# Designing a nanobody against a gammaproteobacterial toxin

The target is a toxin from Gammaproteobacteria, possibly a single domain of it: MKYQLTEDADRDVKEILAYSVKSFGVAQTENYFEALKKCIELLADNPNMGNSAEDILPEYLRFPHESHIIFYKNLSSSILVVRILHERMDPKLHLKK

The starting nanobody, numbered sequentially along its chain: QVQLQESGGGLVQAGGSLRLSCATSTHISRIYRLAWFRQAPGKEREFVAVLNTFSDSTDYANSVKNRFTISRDNAKNTVYLQMNSLKPEDTAVYYCAASLAAYNAGDPDEYDNWGQGTQVTVSS

Predicted complex (target, then binder):
Amino acid sequence: MKYQLTEDADRDVKEILAYSVKSFGVAQTENYFEALKKCIELLADNPNMGNSAEDILPEYLRFPHESHIIFYKNLSSSILVVRILHERMDPKLHLKK
Amino acid sequence: QVQLQESGGGLVQAGGSLRLSCATSTHISRIYRLAWFRQAPGKEREFVAVLNTFSDSTDYANSVKNRFTISRDNAKNTVYLQMNSLKPEDTAVYYCAASLAAYNAGDPDEYDNWGQGTQVTVSS
Repeated sequence: MKYQLTEDADRDVKEILAYSVKSFGVAQTENYFEALKKCIELLADNPNMGNSAEDILPEYLRFPHESHIIFYKNLSSSILVVRILHERMDPKLHLKK
Repeated sequence: QVQLQESGGGLVQAGGSLRLSCATSTHISRIYRLAWFRQAPGKEREFVAVLNTFSDSTDYANSVKNRFTISRDNAKNTVYLQMNSLKPEDTAVYYCAASLAAYNAGDPDEYDNWGQGTQVTVSS
């Protein structure tokens, strides 16, 4: 199963990695990046693993990973990662229809 | 710390093609962005192309769009720059660069790891 990232999700990844390098150094950030990528690949292979996020927007699913929550939706042959938000953020303020 | 080694440079006539290679010392999946930059004498390094290893998206400087293609071979830990329809203006030292967290993919100051460069000379 394939995955795609929105421009917003790609920006979220960039920000997460930049923060992690500054806070924890390159080596730990490389491990975190690998783990994040593997998690998204697992979700693409098993789209039902996420919990419904319909309380925020229709068709959305969410899956926790470390201190972040991956928000995604199913497409016909892939998943679309819409945002990757810190668990303390209010998703209603950051998700768009 | 990733080490990068470019190869494939040389002398070519205008209209010709070259393929540059950049070998990485670590698996490409551990690197977020791999990019090519170039530097002509007396000029600053300028962005050429970037590959996002996570999304597989690519981007190019306008001056090389539709002529150059960045690609990768994960099994060989190698990134390529295929350069077609070469022009004398493409003459430069070409550098491979890697970054884990560059916000601006076109800003050379945001890349932490660089190769030593390979000379490309395009004769008219």

All structures and outcomes here are computed predictions, not measurements, and real binding may differ.

## CDR2 and the patch around target Leu5

What happens when the binder receives F54Y and A102P? The result is a large predicted loss, so the starting nanobody remains the template, the best design so far. Binder Phe54 rests against target Leu5, Val13, Phe33, Lys37 and Ile40, a mostly nonpolar patch where an added hydroxyl may be hard to bury. Proline could also distort CDR3, where Ala102 only grazes target Lys14. The variant cannot be placed reliably, so both explanations are inferences.

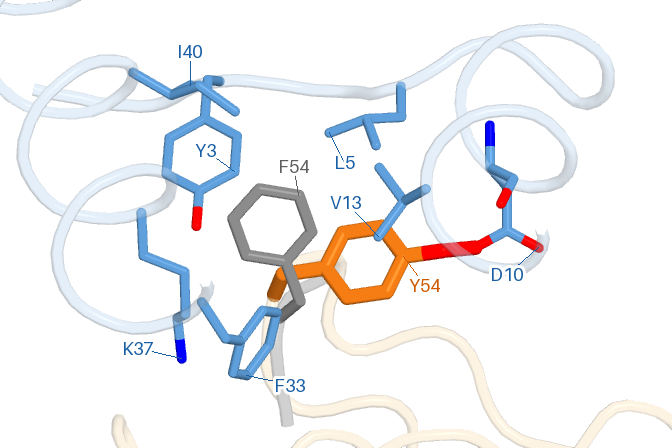
F54Y is shown with the old side chain in gray, the new one in orange, and target residues including Leu5, Phe33 and Ile40 in blue. The close-ups each come from a single predicted structure, whose polar contacts are dashed; the text counts only contacts that most of the models share.

Does F54Y fare differently alongside Y103I? This pair is also strongly disfavored by the calculation, with no dependable binding arrangement. Isoleucine removes the binder ring that lies against target Lys14 and Ala18. The shared Tyr54 invites suspicion, although neither variant isolates it.

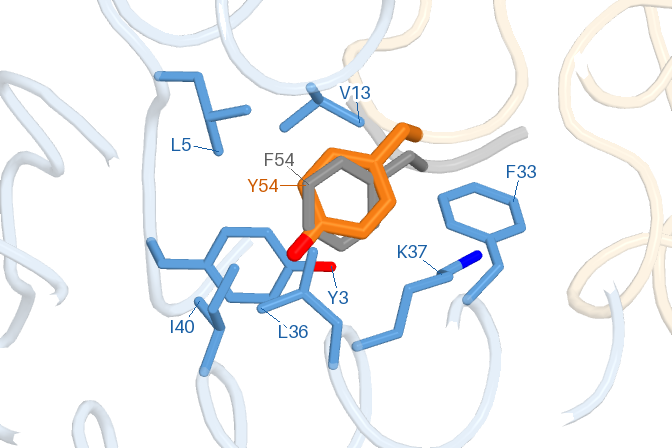
F54Y is drawn among target Leu5, Val13, Phe33, Leu36 and Ile40.

## The loops along the target's helices

How does the binder respond to R30S, N52R and L100G? It suffers a large predicted loss, and its placement becomes uncertain. In the template, Arg30 forms salt bridges with target Glu30 and Glu34, Asn52 hydrogen-bonds to target Asp10, and Leu100 covers target Val21, Val26, Thr29 and Glu30. The replacements probably disturb all three loops' contacts at once.

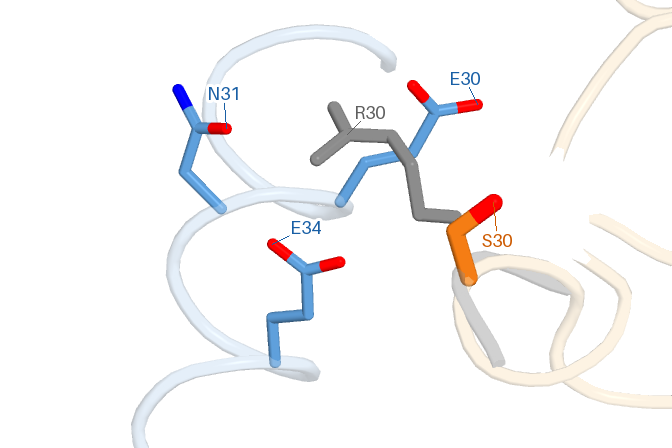
R30S, overlaid on the template's pose, appears with target Glu30, Asn31 and Glu34.

What about S29T, Y32Q and Y103R? The calculation strongly disfavors them and settles on no clear complex. Binder Ser29 makes little contact, but Tyr32 hydrogen-bonds to target Asp10 and lies against Val13, Lys14, Leu17 and Phe33. Glutamine may cover that surface poorly, while binder Arg103 could repel target Lys14.

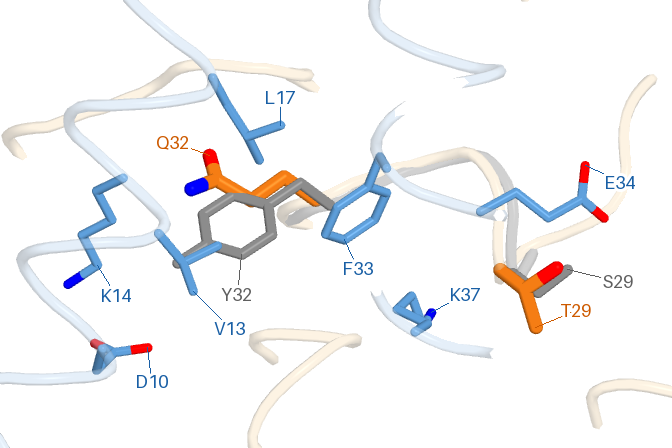
Y32Q and S29T are shown with target Asp10, Leu17, Phe33 and Glu34.

Where do R30N, Y32E and Y103Q lead? They bring a large predicted loss, without a trustworthy pose. Asparagine cannot keep the salt bridges of binder Arg30, and Gln103 gives up an aromatic contact. Binder Glu32 would probably put a negative charge near both target Asp10 and nonpolar side chains.

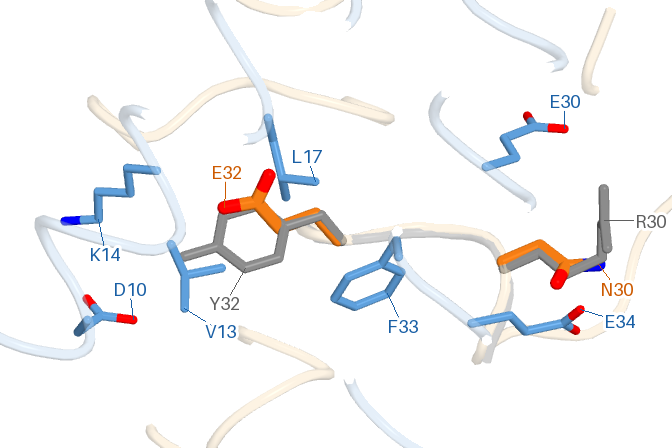
Y32E and R30N, superimposed on the template's pose, appear with target Asp10, Leu17, Glu30 and Glu34.

Do S29T and Y103S make a difference? The prediction is essentially unchanged, and the template is kept. Binder Thr29 skims target Phe33, Glu34 and Lys37 just as serine does. Ser103 loses the tyrosine's packing against target Lys14 and Ala18, which suggests that this contact is dispensable.

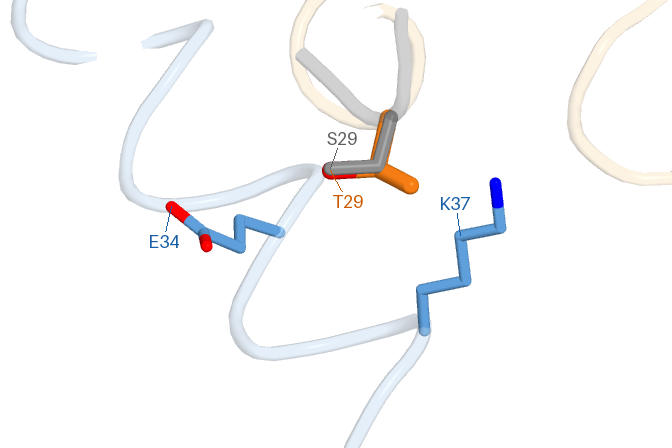
S29T is drawn beside target Glu34 and Lys37.

What follows from I31L, Y32W and T53W? The variant is disfavored by the calculation. In the template, Ile31 brushes target Phe33, and Thr53 has a backbone hydrogen bond with target Lys37. Two tryptophans may crowd the interface, though no reliable pose shows this.

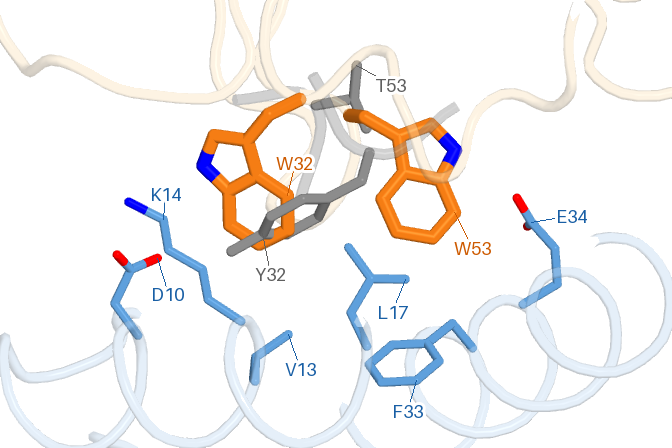
Y32W and T53W appear with target Val13, Lys14, Leu17 and Phe33.

How do R33Y, L100R and Y103R work together? They produce a large predicted loss and an unresolved binding mode. Replacing binder Arg33 removes a positive charge near target Lys14, but Arg103 could put one back. Arg100 also brings a charge to where the binder's leucine meets target Val21 and Val26, plausibly a poor match.

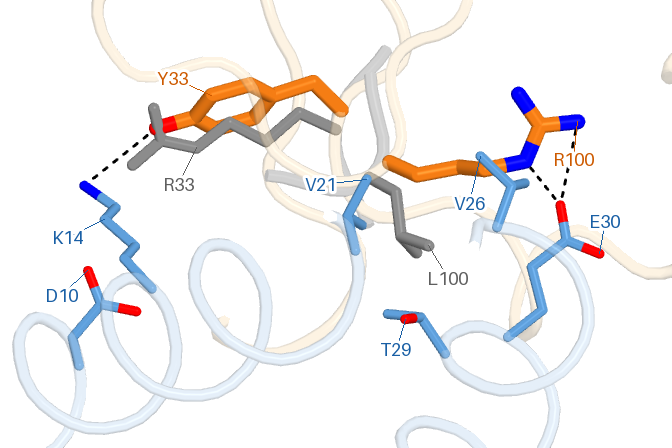
L100R and R33Y are shown with target Lys14, Val21, Val26 and Glu30.

What if CDR1 takes S29K and Y32R? A large predicted loss follows, with no convincing fit. Although the target offers acidic Asp10 and Glu34 nearby, its Lys14 and Lys37 could repel the new charges. Binder Arg32 may also be ill suited to target Leu17 and Phe33.

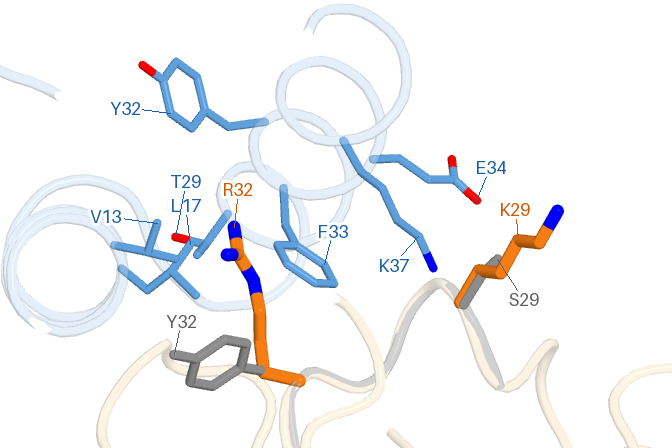
Y32R and S29K, laid onto the template's pose, appear with target Leu17, Phe33, Glu34 and Lys37.

What is the effect of N52Y, F54W and Y103N? The calculation strongly disfavors the combination and leaves its orientation uncertain. Binder Tyr52 may forfeit the hydrogen bond to target Asp10, and Trp54 may be too bulky for the patch around target Leu5. Since binder position 103 tolerates serine, the CDR2 replacements are the likelier cause.

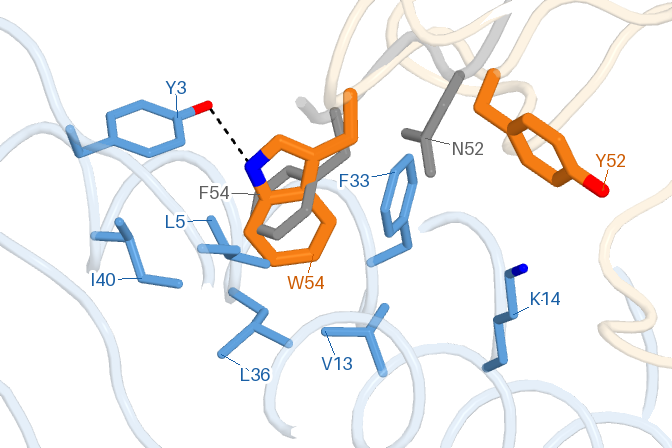
F54W and N52Y are drawn with target Tyr3, Leu5, Val13 and Phe33.

How does a variant with R30L, Y32S and L100F compare? It shows a large predicted loss and cannot be positioned with confidence. The binder gives up the charge facing target Glu30 and Glu34, along with the ring covering target Leu17. Those changes could mask any effect of its Phe100.

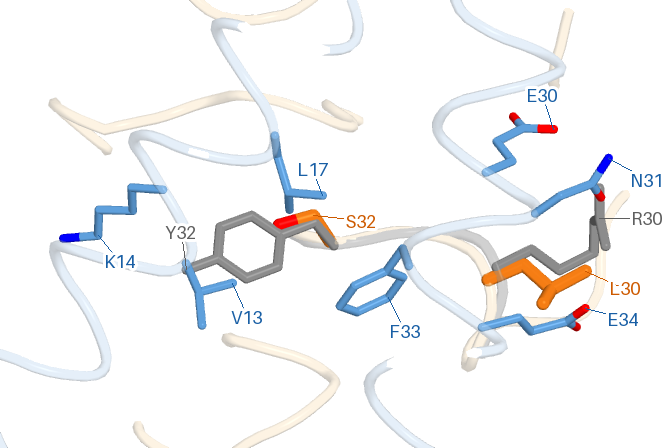
R30L and Y32S, overlaid on the template's pose, appear with target Leu17, Glu30, Phe33 and Glu34.

## Around target Lys14 and Lys37

What comes of R33G with T53V? The outcome is a predicted loss, again without a dependable pose. Glycine removes the like charge near target Lys14 but may loosen CDR1. Valine lacks threonine's hydroxyl, yet the template's bond to target Lys37 involves backbone, so the contacts offer no clear explanation.

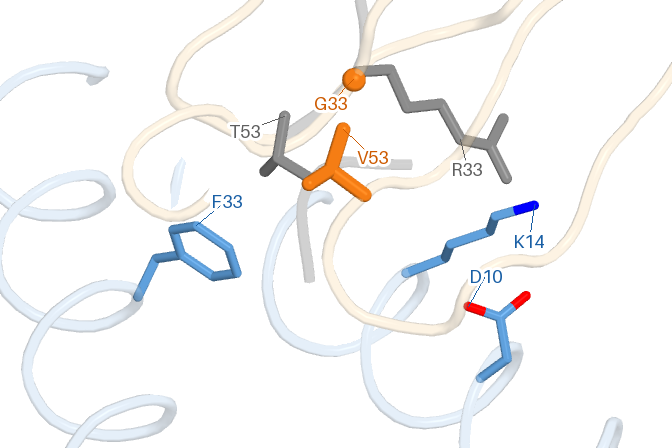
T53V and R33G are shown with target Asp10, Lys14 and Phe33.

And R33Y with F54I? This is a predicted gain, and the variant becomes the template. Binder Tyr33 hydrogen-bonds to target Lys14, replacing a likely repulsion with an attraction. Ile54 keeps the backbone hydrogen bond to target Tyr3 and the packing against Leu5, Phe33 and Lys37, though not Val13 or Ile40.

Nearby, binder Ser29 gains a hydrogen bond to target Glu34, and Thr53 trades its backbone bond with target Lys37 for a side-chain one. Charge relief is a plausible contributor, but neither replacement is tested alone, and R33Y also appears in the disfavored variant with L100R and Y103R.

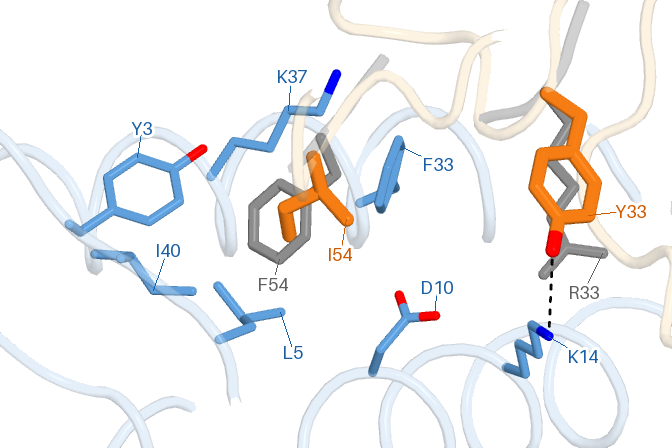
F54I and R33Y appear with target Tyr3, Leu5, Lys14, Phe33 and Lys37.

How does this template take S29E and R30N? The pair is strongly disfavored by the calculation, and no clear complex emerges. Binder Glu29 would face target Glu34 just as the neighboring Arg30 salt bridges disappear, probably turning local attraction into repulsion.

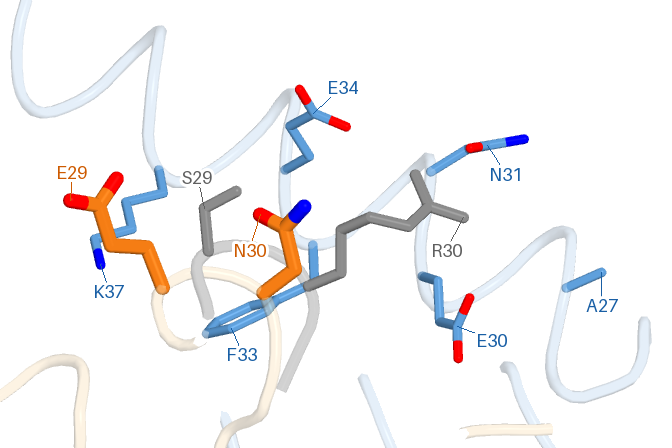
R30N and S29E are drawn with target Glu30, Asn31, Glu34 and Lys37.

## CDR1 and CDR3 around target Leu17

What do Y32S and Y103D do? They cause a large predicted loss. Binder Ser32 retains contact only with target Phe33, losing the Asp10 hydrogen bond and the packing against Val13, Lys14 and Leu17. Binder Asp103 makes no lasting contact. Because a similar withdrawal by Ser103 is tolerated, the shrinkage at position 32 seems more important, though aspartate's charge may matter too.

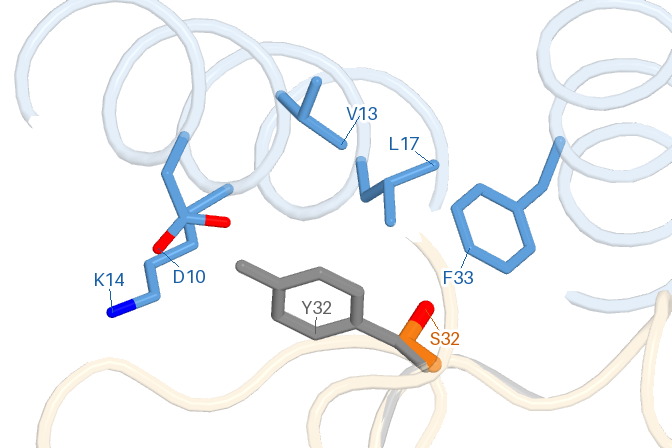
Y32S is shown with target Asp10, Val13, Lys14, Leu17 and Phe33.

How do Y32L, L100I and Y103W fare? They are favored by the calculation, and all three enter the template. Binder Leu32 keeps contact with target Leu17 and Phe33, suggesting that nonpolar coverage there matters more than the lost bond to Asp10.

Binder Ile100 stays against target Thr29, Glu30 and Phe33 but leaves Val21, while the broader Trp103 reaches target Glu15 as well as Lys14 and Ala18. Elsewhere, binder Ser29 settles against target Glu34, and Ala101 loses contact with target Ala18. No single replacement can take the credit.

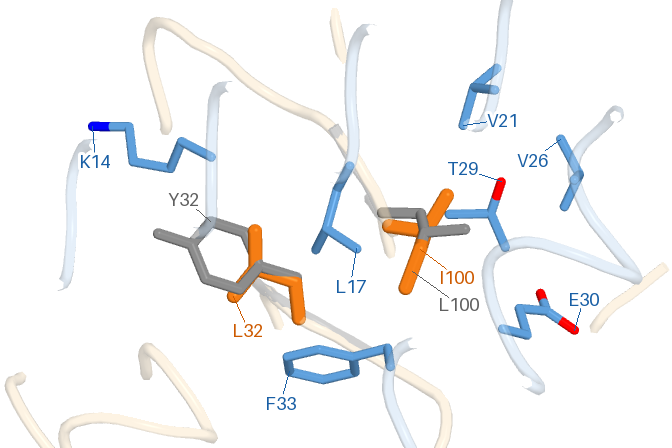
L100I and Y32L appear with target Leu17, Val21, Thr29, Glu30 and Phe33.

Do S99T and A102G change the picture? They give a predicted gain and are carried forward. Binder position 99 has no steady contact before or after, and position 102 still only grazes target Lys14. Binder Ala101 now meets target Leu17, while Ser29 loses its packing against target Glu34. CDR3 may have adjusted its shape, but the replaced residues' own contacts do not explain the gain.

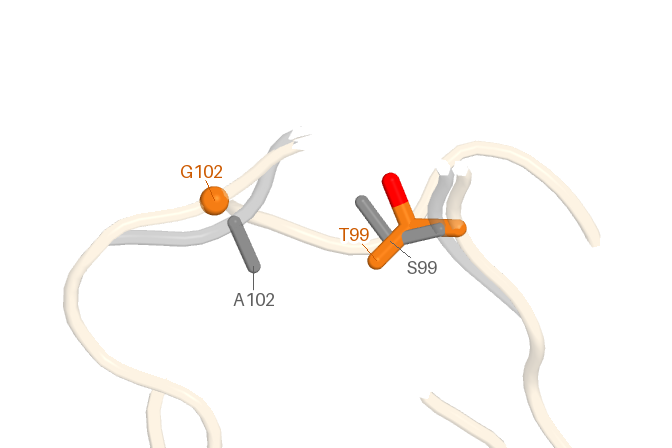
A102G and S99T are shown with no target residue near enough to draw.

## The whole interface

The best design carries Y32L, R33Y, F54I, S99T, L100I, A102G and Y103W, which together give a large predicted gain over the start.

Its sequence is: QVQLQESGGGLVQAGGSLRLSCATSTHISRILYLAWFRQAPGKEREFVAVLNTISDSTDYANSVKNRFTISRDNAKNTVYLQMNSLKPEDTAVYYCAATIAGWNAGDPDEYDNWGQGTQVTVSS

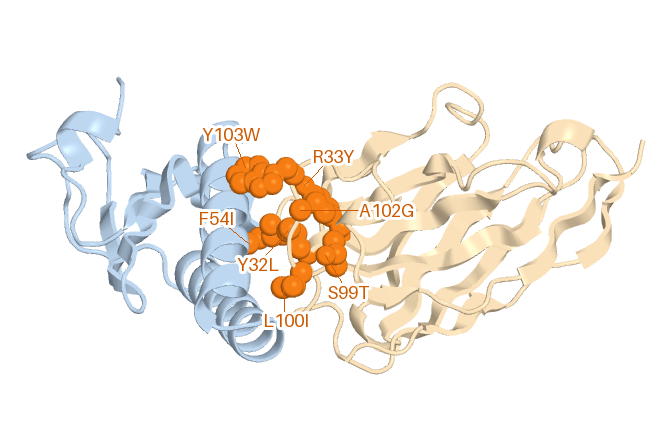
The final complex shows the target in pale blue, the binder in pale orange, and side chains that differ from the start as orange spheres.

The predictions favor medium-sized nonpolar side chains at binder positions 32, 54 and 100, all touching target Phe33. Leu32 also meets target Leu17, Ile54 covers target Tyr3, Leu5, Val13 and Lys37, and Ile100 rests against target Thr29 and Glu30. Binder Trp103 lies along target Arg11, Lys14 and Glu15, although a ring there appears optional. Thr99 and Gly102 are favored as a pair, perhaps through loop shape.

Around this core, the predictions favor matched polar partners. Binder Arg30 supplies a positive charge for target Glu30 and Glu34 and a hydrogen bond to Asn31. The binder's neutral Ser29, Tyr33, Asn52 and Thr53 hydrogen-bond to target Glu34, Lys14, Asp10 and Lys37, respectively.

Because every variant combines replacements, the cautions are inferences. In the binder, the predictions argue against removing Arg30, enlarging Asn52 or charging position 29. They also disfavor variants with tryptophan or a nonaromatic polar or charged residue at 32, tyrosine or tryptophan at 54, and glycine, arginine or phenylalanine at 100.